Side-chain edits in a minibinder against a DUF2007 domain-containing protein

The target is a DUF2007 domain-containing protein from Bacillota.

Target sequence: MYYCENCHLICEGLVCPYCGKTPLRAPKDGDFCYLSTMVSPWGEAMQELLKDAGIRCLTRQARSVLYSVAFGQNHAELELFVPWEDLEQAASLQKSLLTSELVEEAPPDSPDEPS

Starting binder sequence: QPLRLLRAALLPLPGSGIYIYIAIYRDIKSNRIIIISYIFNDDGRRREYRWVYDEDRDRIYIRINGRWYRLVIIQ

Co-folded model of the target and the binder:
Amino acid sequence: MYYCENCHLICEGLVCPYCGKTPLRAPKDGDFCYLSTMVSPWGEAMQELLKDAGIRCLTRQARSVLYSVAFGQNHAELELFVPWEDLEQAASLQKSLLTSELVEEAPPDSPDEPS
Amino acid sequence: QPLRLLRAALLPLPGSGIYIYIAIYRDIKSNRIIIISYIFNDDGRRREYRWVYDEDRDRIYIRINGRWYRLVIIQ
Repeated sequence: MYYCENCHLICEGLVCPYCGKTPLRAPKDGDFCYLSTMVSPWGEAMQELLKDAGIRCLTRQARSVLYSVAFGQNHAELELFVPWEDLEQAASLQKSLLTSELVEEAPPDSPDEPS
Repeated sequence: QPLRLLRAALLPLPGSGIYIYIAIYRDIKSNRIIIISYIFNDDGRRREYRWVYDEDRDRIYIRINGRWYRLVIIQ
């Protein structure tokens, strides 16, 4: 695994596939690495989850607004970056953050009205 | 590590632009359940929220203004 200091990306080879920087170096503790891009409020929810896990998170607003408007979509997007040493745990936490919906159902032994 | 994550979810509240975030942790030192929740895009309407985590069945319930719901994962 290699690290592109320009793109903040973990790369498999010595050449960054996005900016062409070469030779790339090995990642080290404290290198902020791109985790993912999320639409609001998913990015904000992920920040809370990372905060509760003690993982530092830097964010950048994605510059996709103009492209989204041109193609009929305009959702705020947040790019998330975490230290190299936390990247595996952060990716696992992201997979744990699930979309849910509500189904009307009371818990077992819930009290009747009232108390 | 004082907290172990058990469950985390983000759910839209039907009929609004609100999203509800919930994370359920076990406090490793006390062995108690900790529930952390946030409201995103709050519209200012009064709502009462109460969470219940059924640990034995691993099910999450929320009471919203007197009605009970269970969270269901949709991917």

All structures and changes in binding described here are computed predictions, not measurements.

1. The first variant changes the binder from L to F at position 10 and V to D at position 72. L10 touches target P41, W42 and A45, and V72 touches target V103. The edits render the binder far less potent in predicted binding. No reliable complex emerges; crowding by the ring or a misplaced charge could be responsible. The starting binder remains the best design so far, and edits carry forward only when they improve on the best.

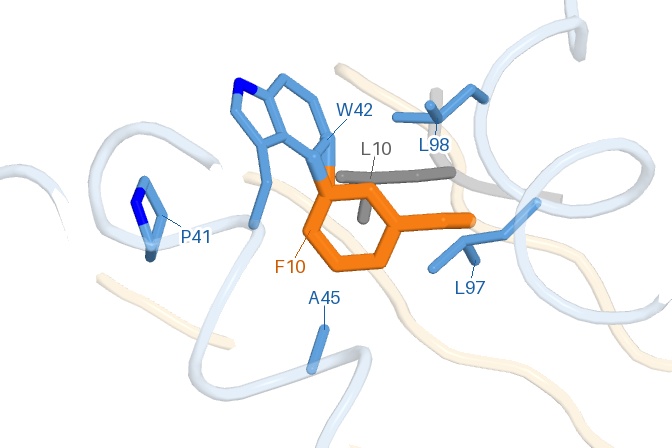
L to F at position 10 near target P41, W42 and A45, with the old side chain gray, the new one orange and target residues blue. Each close-up shows one of several predicted models, with close polar atoms joined by dashes; the text follows the consensus of the predictions, so the two can differ.

2. R to D at position 70 accompanies V to N at position 72. R70 forms a salt bridge with target E105, and V72 rests against target V103. Predicted affinity, set against the best design so far, comes out far behind. The binder's placement is uncertain, but aspartate may repel E105, and asparagine may suit the nonpolar V103 poorly.

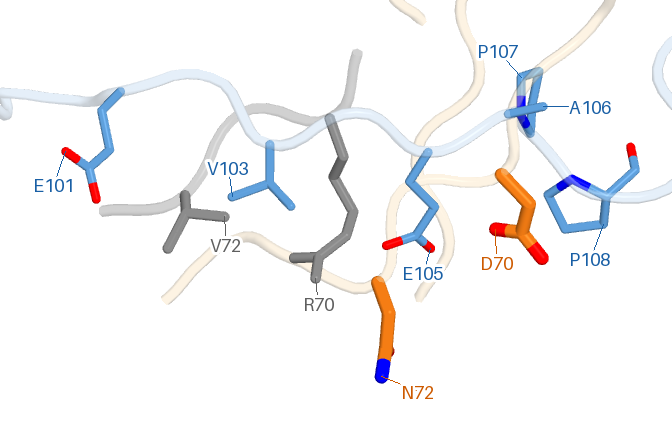
R to D at position 70 and V to N at position 72, overlaid on the earlier pose near target V103 and E105.

3. The edits are F to N at position 40 and Y to F at position 61. F40 covers target P41, E44 and A45, while Y61 lies along target E105 to P108. Modelled association is strongly disfavored. With no dependable structure, the loss of the F40 ring is a plausible cause, though the missing hydroxyl may also matter.

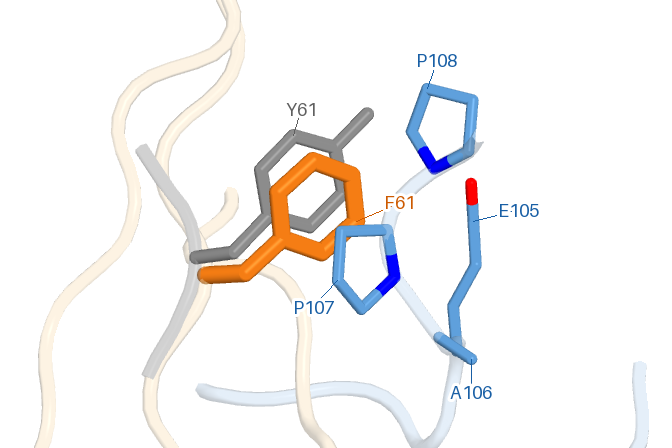
Y to F at position 61 beside target E105 to P108.

4. Y to K at position 25 and Y to I at position 69 replace, respectively, a hydrogen-bond partner of target D52 and a ring against target L102, V103 and E104. The prediction is a large loss in affinity. K25 forms a salt bridge with D52, but I69 misses V103, and binder A8 loses its backbone hydrogen bond to target L98. The new charge pair apparently cannot offset these losses.

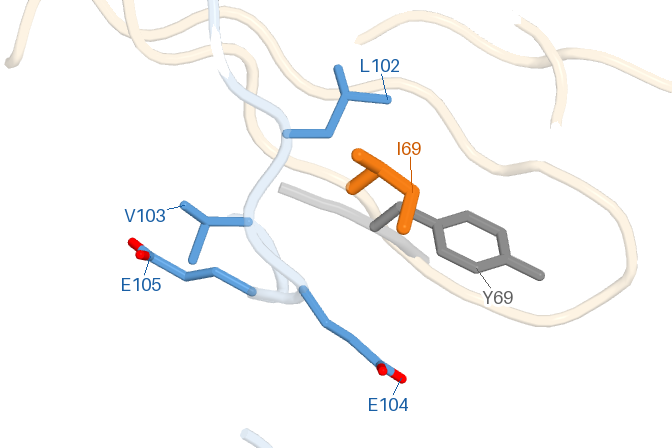
Y to I at position 69 beside target L102 to E105.

5. L to F at position 10, facing target P41, W42 and A45, is paired with Y to I at position 61, facing target E105 to P108. The pair is predicted to make the binder much less potent. No arrangement is well supported. Both variants with F10 fare alike, which suggests limited room there, although neither isolates that edit.

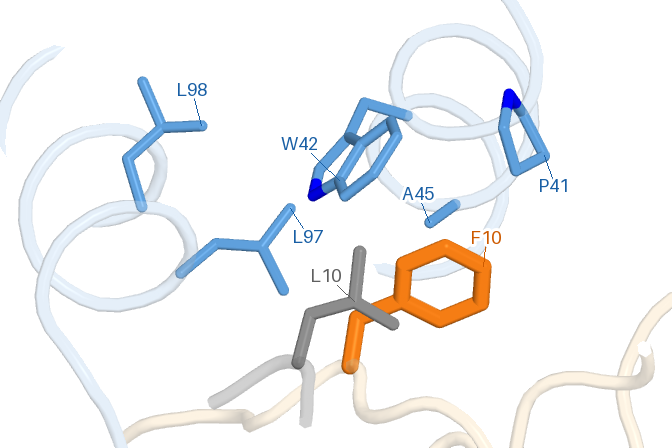
L to F at position 10 among target P41, W42, A45, L97 and L98.

6. L to I at position 11 and L to Y at position 71 alter leucines that both touch target S100 and L102. Computed affinity falls far behind the best design so far. I11 keeps both partners and Y71 only L102, while binder A8 and L10 lose their backbone hydrogen bonds to target L98. The new shapes may disturb the pairing of binder and target strands.

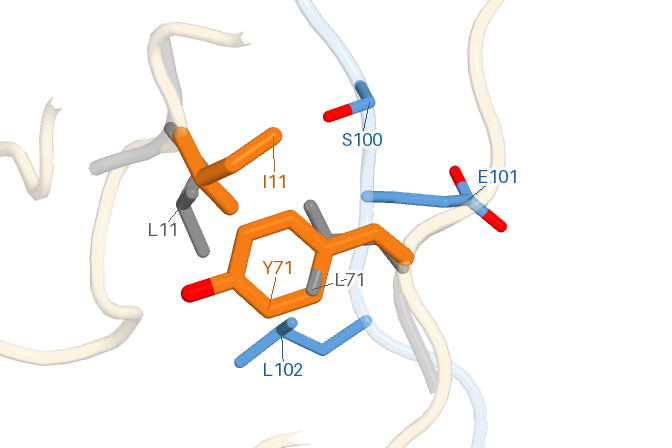
L to I at position 11 and L to Y at position 71 near target S100 to L102.

7. F to I at position 40 comes with R to L at position 63. F40 contacts target P41, E44 and A45, whereas R63 has no lasting target partner. Predicted association is heavily disfavored. L63 also stays unengaged, and I40 no longer reaches P41, suggesting that isoleucine covers this patch less well than a ring.

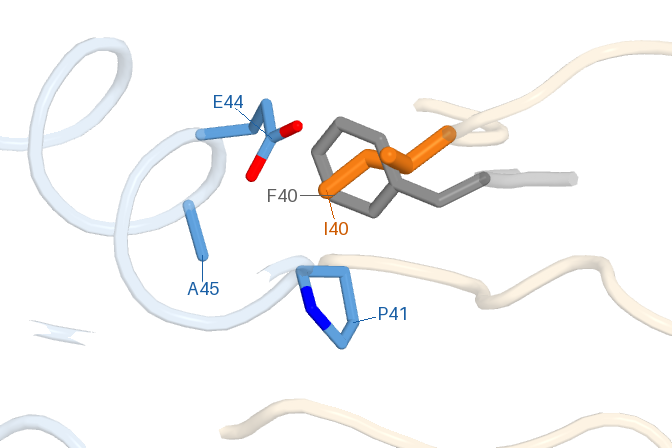
F to I at position 40 beside target P41, E44 and A45.

8. This variant carries Y to Q at position 25 and I to W at position 64. Y25 hydrogen-bonds to target D52, and I64 grazes target L102. Modelling gives a large loss in affinity. Q25 bonds to the backbone of D52, and W64 finds no stable partner. Binder A8 and L10 lose their backbone bonds to target L98, so a shifted fit may be the cause.

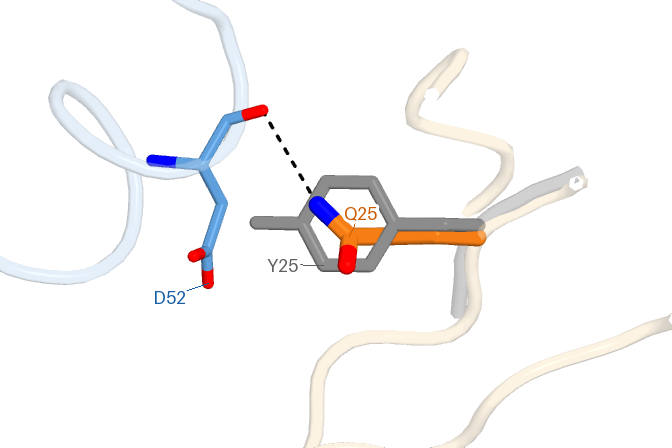
Y to Q at position 25 near target D52, with the old binder overlaid on the new pose.

9. F to I at position 40 joins W to H at position 68. F40 meets target P41, E44 and A45, and W68 lies against target A106 and P107. These edits leave the binder far less potent in the prediction. I40 disengages, while H68 keeps the backbone bond to target E105 but leaves A106 and P107. Reduced nonpolar coverage at both sites is the likely cost.

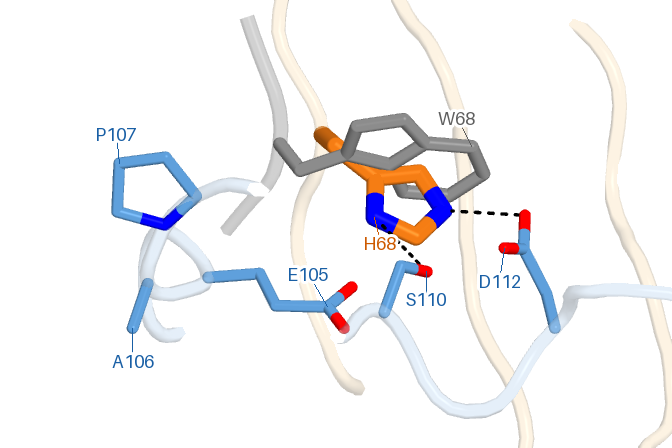
W to H at position 68 near target E105, A106 and P107.

10. The edits are A to V at position 9 and R to Y at position 70. A9 only brushes target L97, L98 and S100, and R70 pairs with target E105. Predicted affinity comes out behind, though less severely than in the preceding variants. V9 remains marginal, and Y70 touches target V103 and E105 with its backbone bond intact. The missing salt bridge may explain the decline.

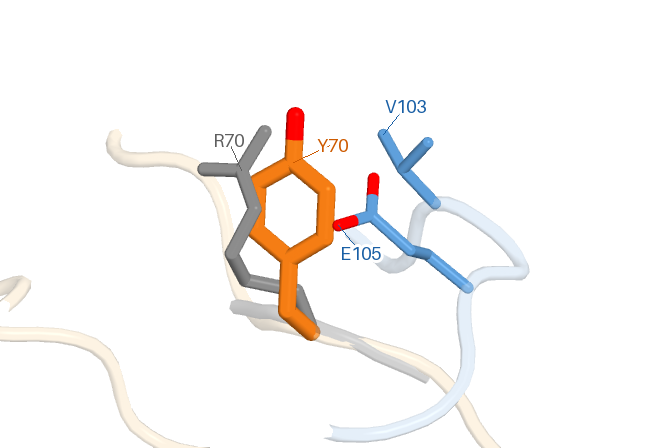
R to Y at position 70 beside target V103 and E105.

11. L to Q at position 13 accompanies Y to M at position 61. L13, in a loop, skims target L102, and Y61 spans target E105 to P108. Computed association is strongly disfavored, and the binder cannot be placed reliably. Every variant replacing Y61 has fared badly, hinting that tyrosine suits this proline-rich stretch, but each carries a second edit.

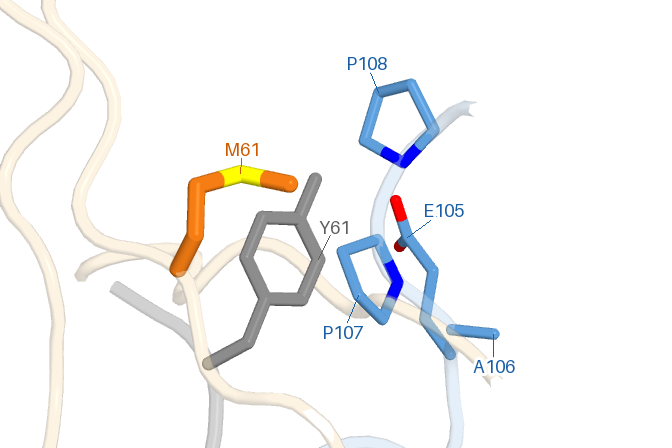
Y to M at position 61, overlaid on the earlier pose near target E105 to P108.

12. A to H at position 9 is combined with I to R at position 36. A9 lightly touches target L97, L98 and S100, and I36 hardly reaches target D52. The prediction is a gain in affinity. H9 hydrogen-bonds to S100 and contacts L98, while R36 forms a salt bridge with D52. Either new polar pairing could account for the gain, which comes despite binder Y38 leaving target E48. Both edits carry forward in the best design so far.

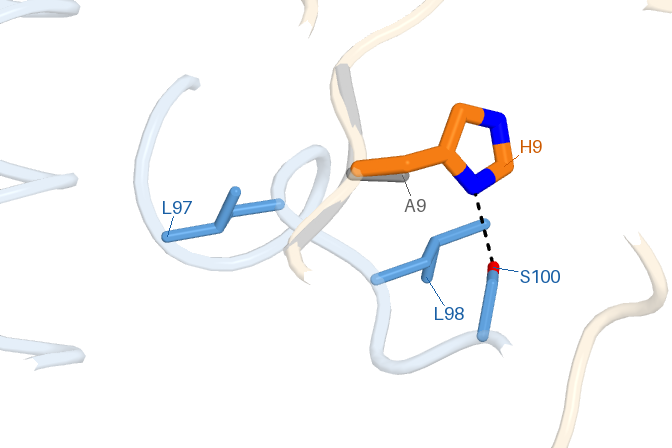
A to H at position 9 beside target L97, L98 and S100.

13. R to M at position 36 and L to F at position 71 replace the charged partner of target D52 and a leucine against target L102. The edits render the binder far less potent in modelled binding. M36 scarcely meets D52, while F71 touches target S100 and L102. Losing the salt bridge is a likely cause, although both variants with a ring at position 71 fare poorly.

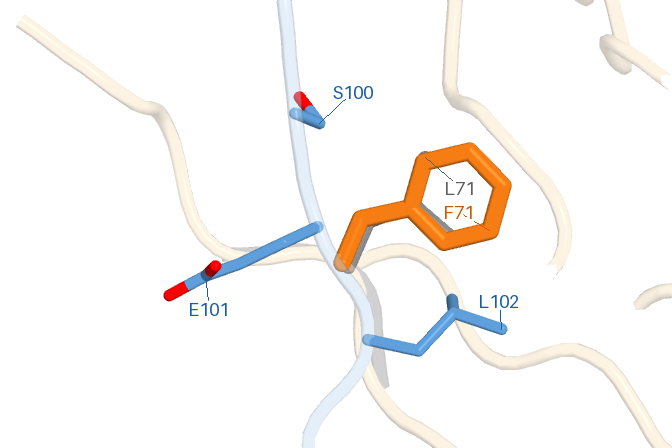
L to F at position 71 beside target S100 to L102.

14. A to L at position 8 comes with Q to I at position 75. A8 sits against target L49 and L97, and Q75 grazes target T99. Expected affinity comes out far behind the best design so far. L8 keeps the existing contacts and adds target S96, while I75 has no persistent partner. The contacts do not explain this result.

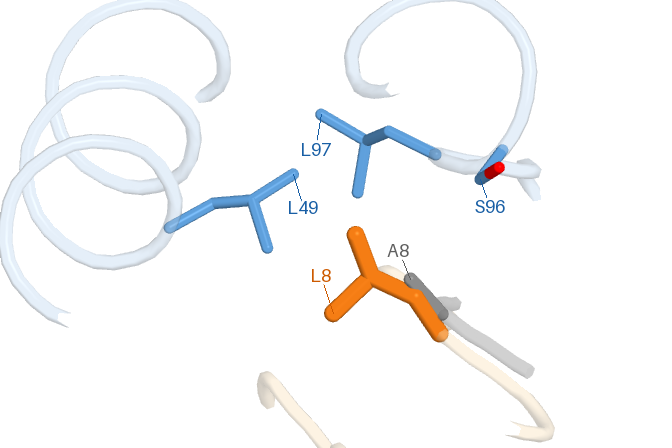
A to L at position 8 among target L49, S96 and L97.

15. The edits are L to E at position 10 and R to Q at position 57. L10 meets target P41, W42 and A45, and R57 touches target P108. Association is predicted to be strongly disfavored. E10 keeps its backbone bonds but trades that patch for target L97, and Q57 loses contact. A carboxylate probably fits such nonpolar surroundings badly.

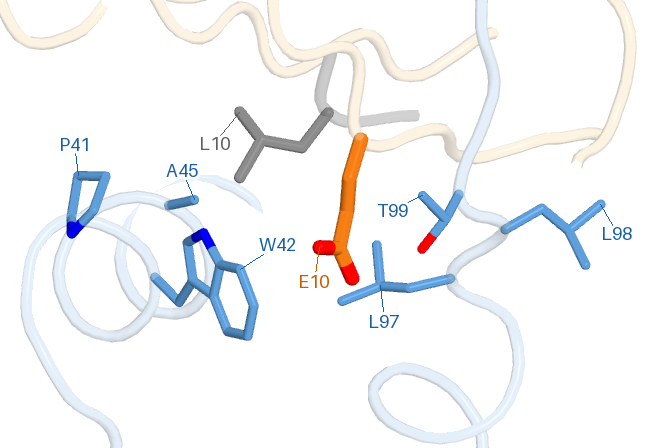
L to E at position 10 near target P41, W42, A45 and L97.

16. A to G at position 8 and L to H at position 10 alter the binder's first strand, where A8 touches target L49 and L97, and L10 touches target P41, W42 and A45. The computed result is a large loss in affinity. No trustworthy complex is obtained; glycine may loosen the strand, and histidine may be too polar to replace leucine.

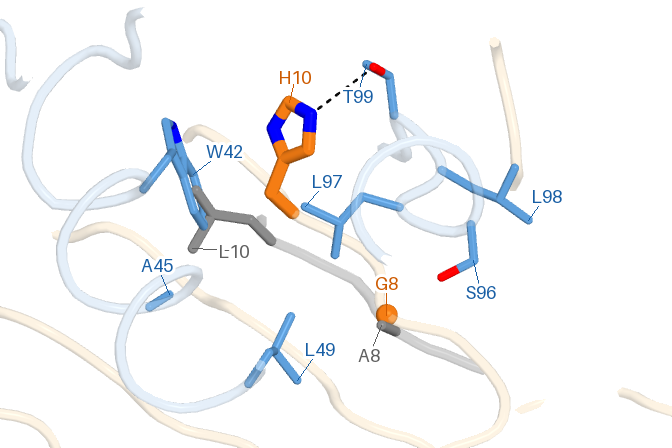
A to G at position 8 and L to H at position 10 near target W42, A45, L49 and L97.

17. L to A at position 11 is paired with Y to K at position 38. L11 contacts target S100 and L102, while Y38 now lacks a steady target partner. The edits render the binder more potent in predicted binding. K38 forms a salt bridge with target E48, and A11 touches target S100, E101 and L102. Charge pairing, a closer approach by the smaller residue, or both may be responsible. Both edits are kept.

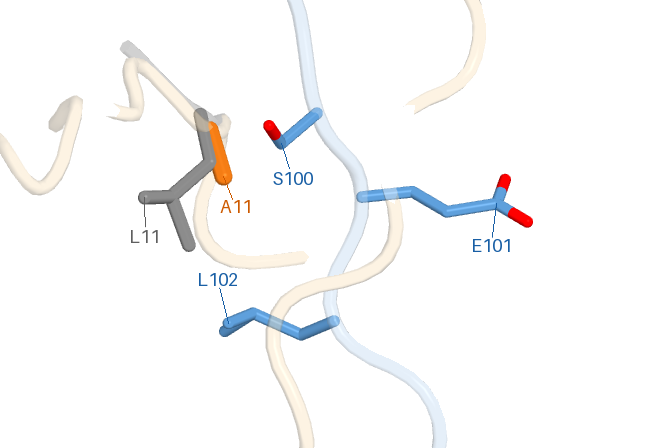
L to A at position 11 beside target S100, E101 and L102.

The best design overall is variant 17, which carries H9, A11, R36 and K38. It is predicted to bind far better than the starting binder, through a confidently modelled interface.

Final binder sequence: QPLRLLRAHLAPLPGSGIYIYIAIYRDIKSNRIIIRSKIFNDDGRRREYRWVYDEDRDRIYIRINGRWYRLVIIQ

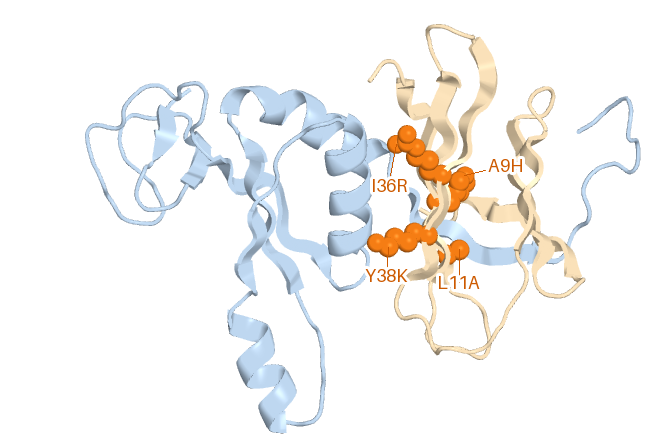
The final complex, with the target pale blue, the binder pale orange and side chains that differ from the start as orange spheres.

The predictions favor a binder that pairs its backbone with the target's extended stretch from S96 to E105, using binder positions 8 and 10 in one segment and 68, 70, 72 and 74 in another. Along the first strand, the favored design has small alanines at 8 and 11, a hydrogen-bonding histidine at 9, and a leucine at 10 against target P41, W42 and A45. Aromatic residues supply broad coverage, with binder Y25 and F40 on the target helix and binder Y61, W68 and Y69 along target L102 to P108.

They also favor positive side chains opposite the target's acidic residues: binder R36 at target D52, binder K38 at target E48, and binder R70 at target E105. They argue against removing such charges, placing bulky rings or polar residues at position 10, enlarging position 8, shrinking the interface aromatics, or putting a ring at 71 or a polar residue at 72. Because every variant carries two edits, these preferences for individual positions remain inferences.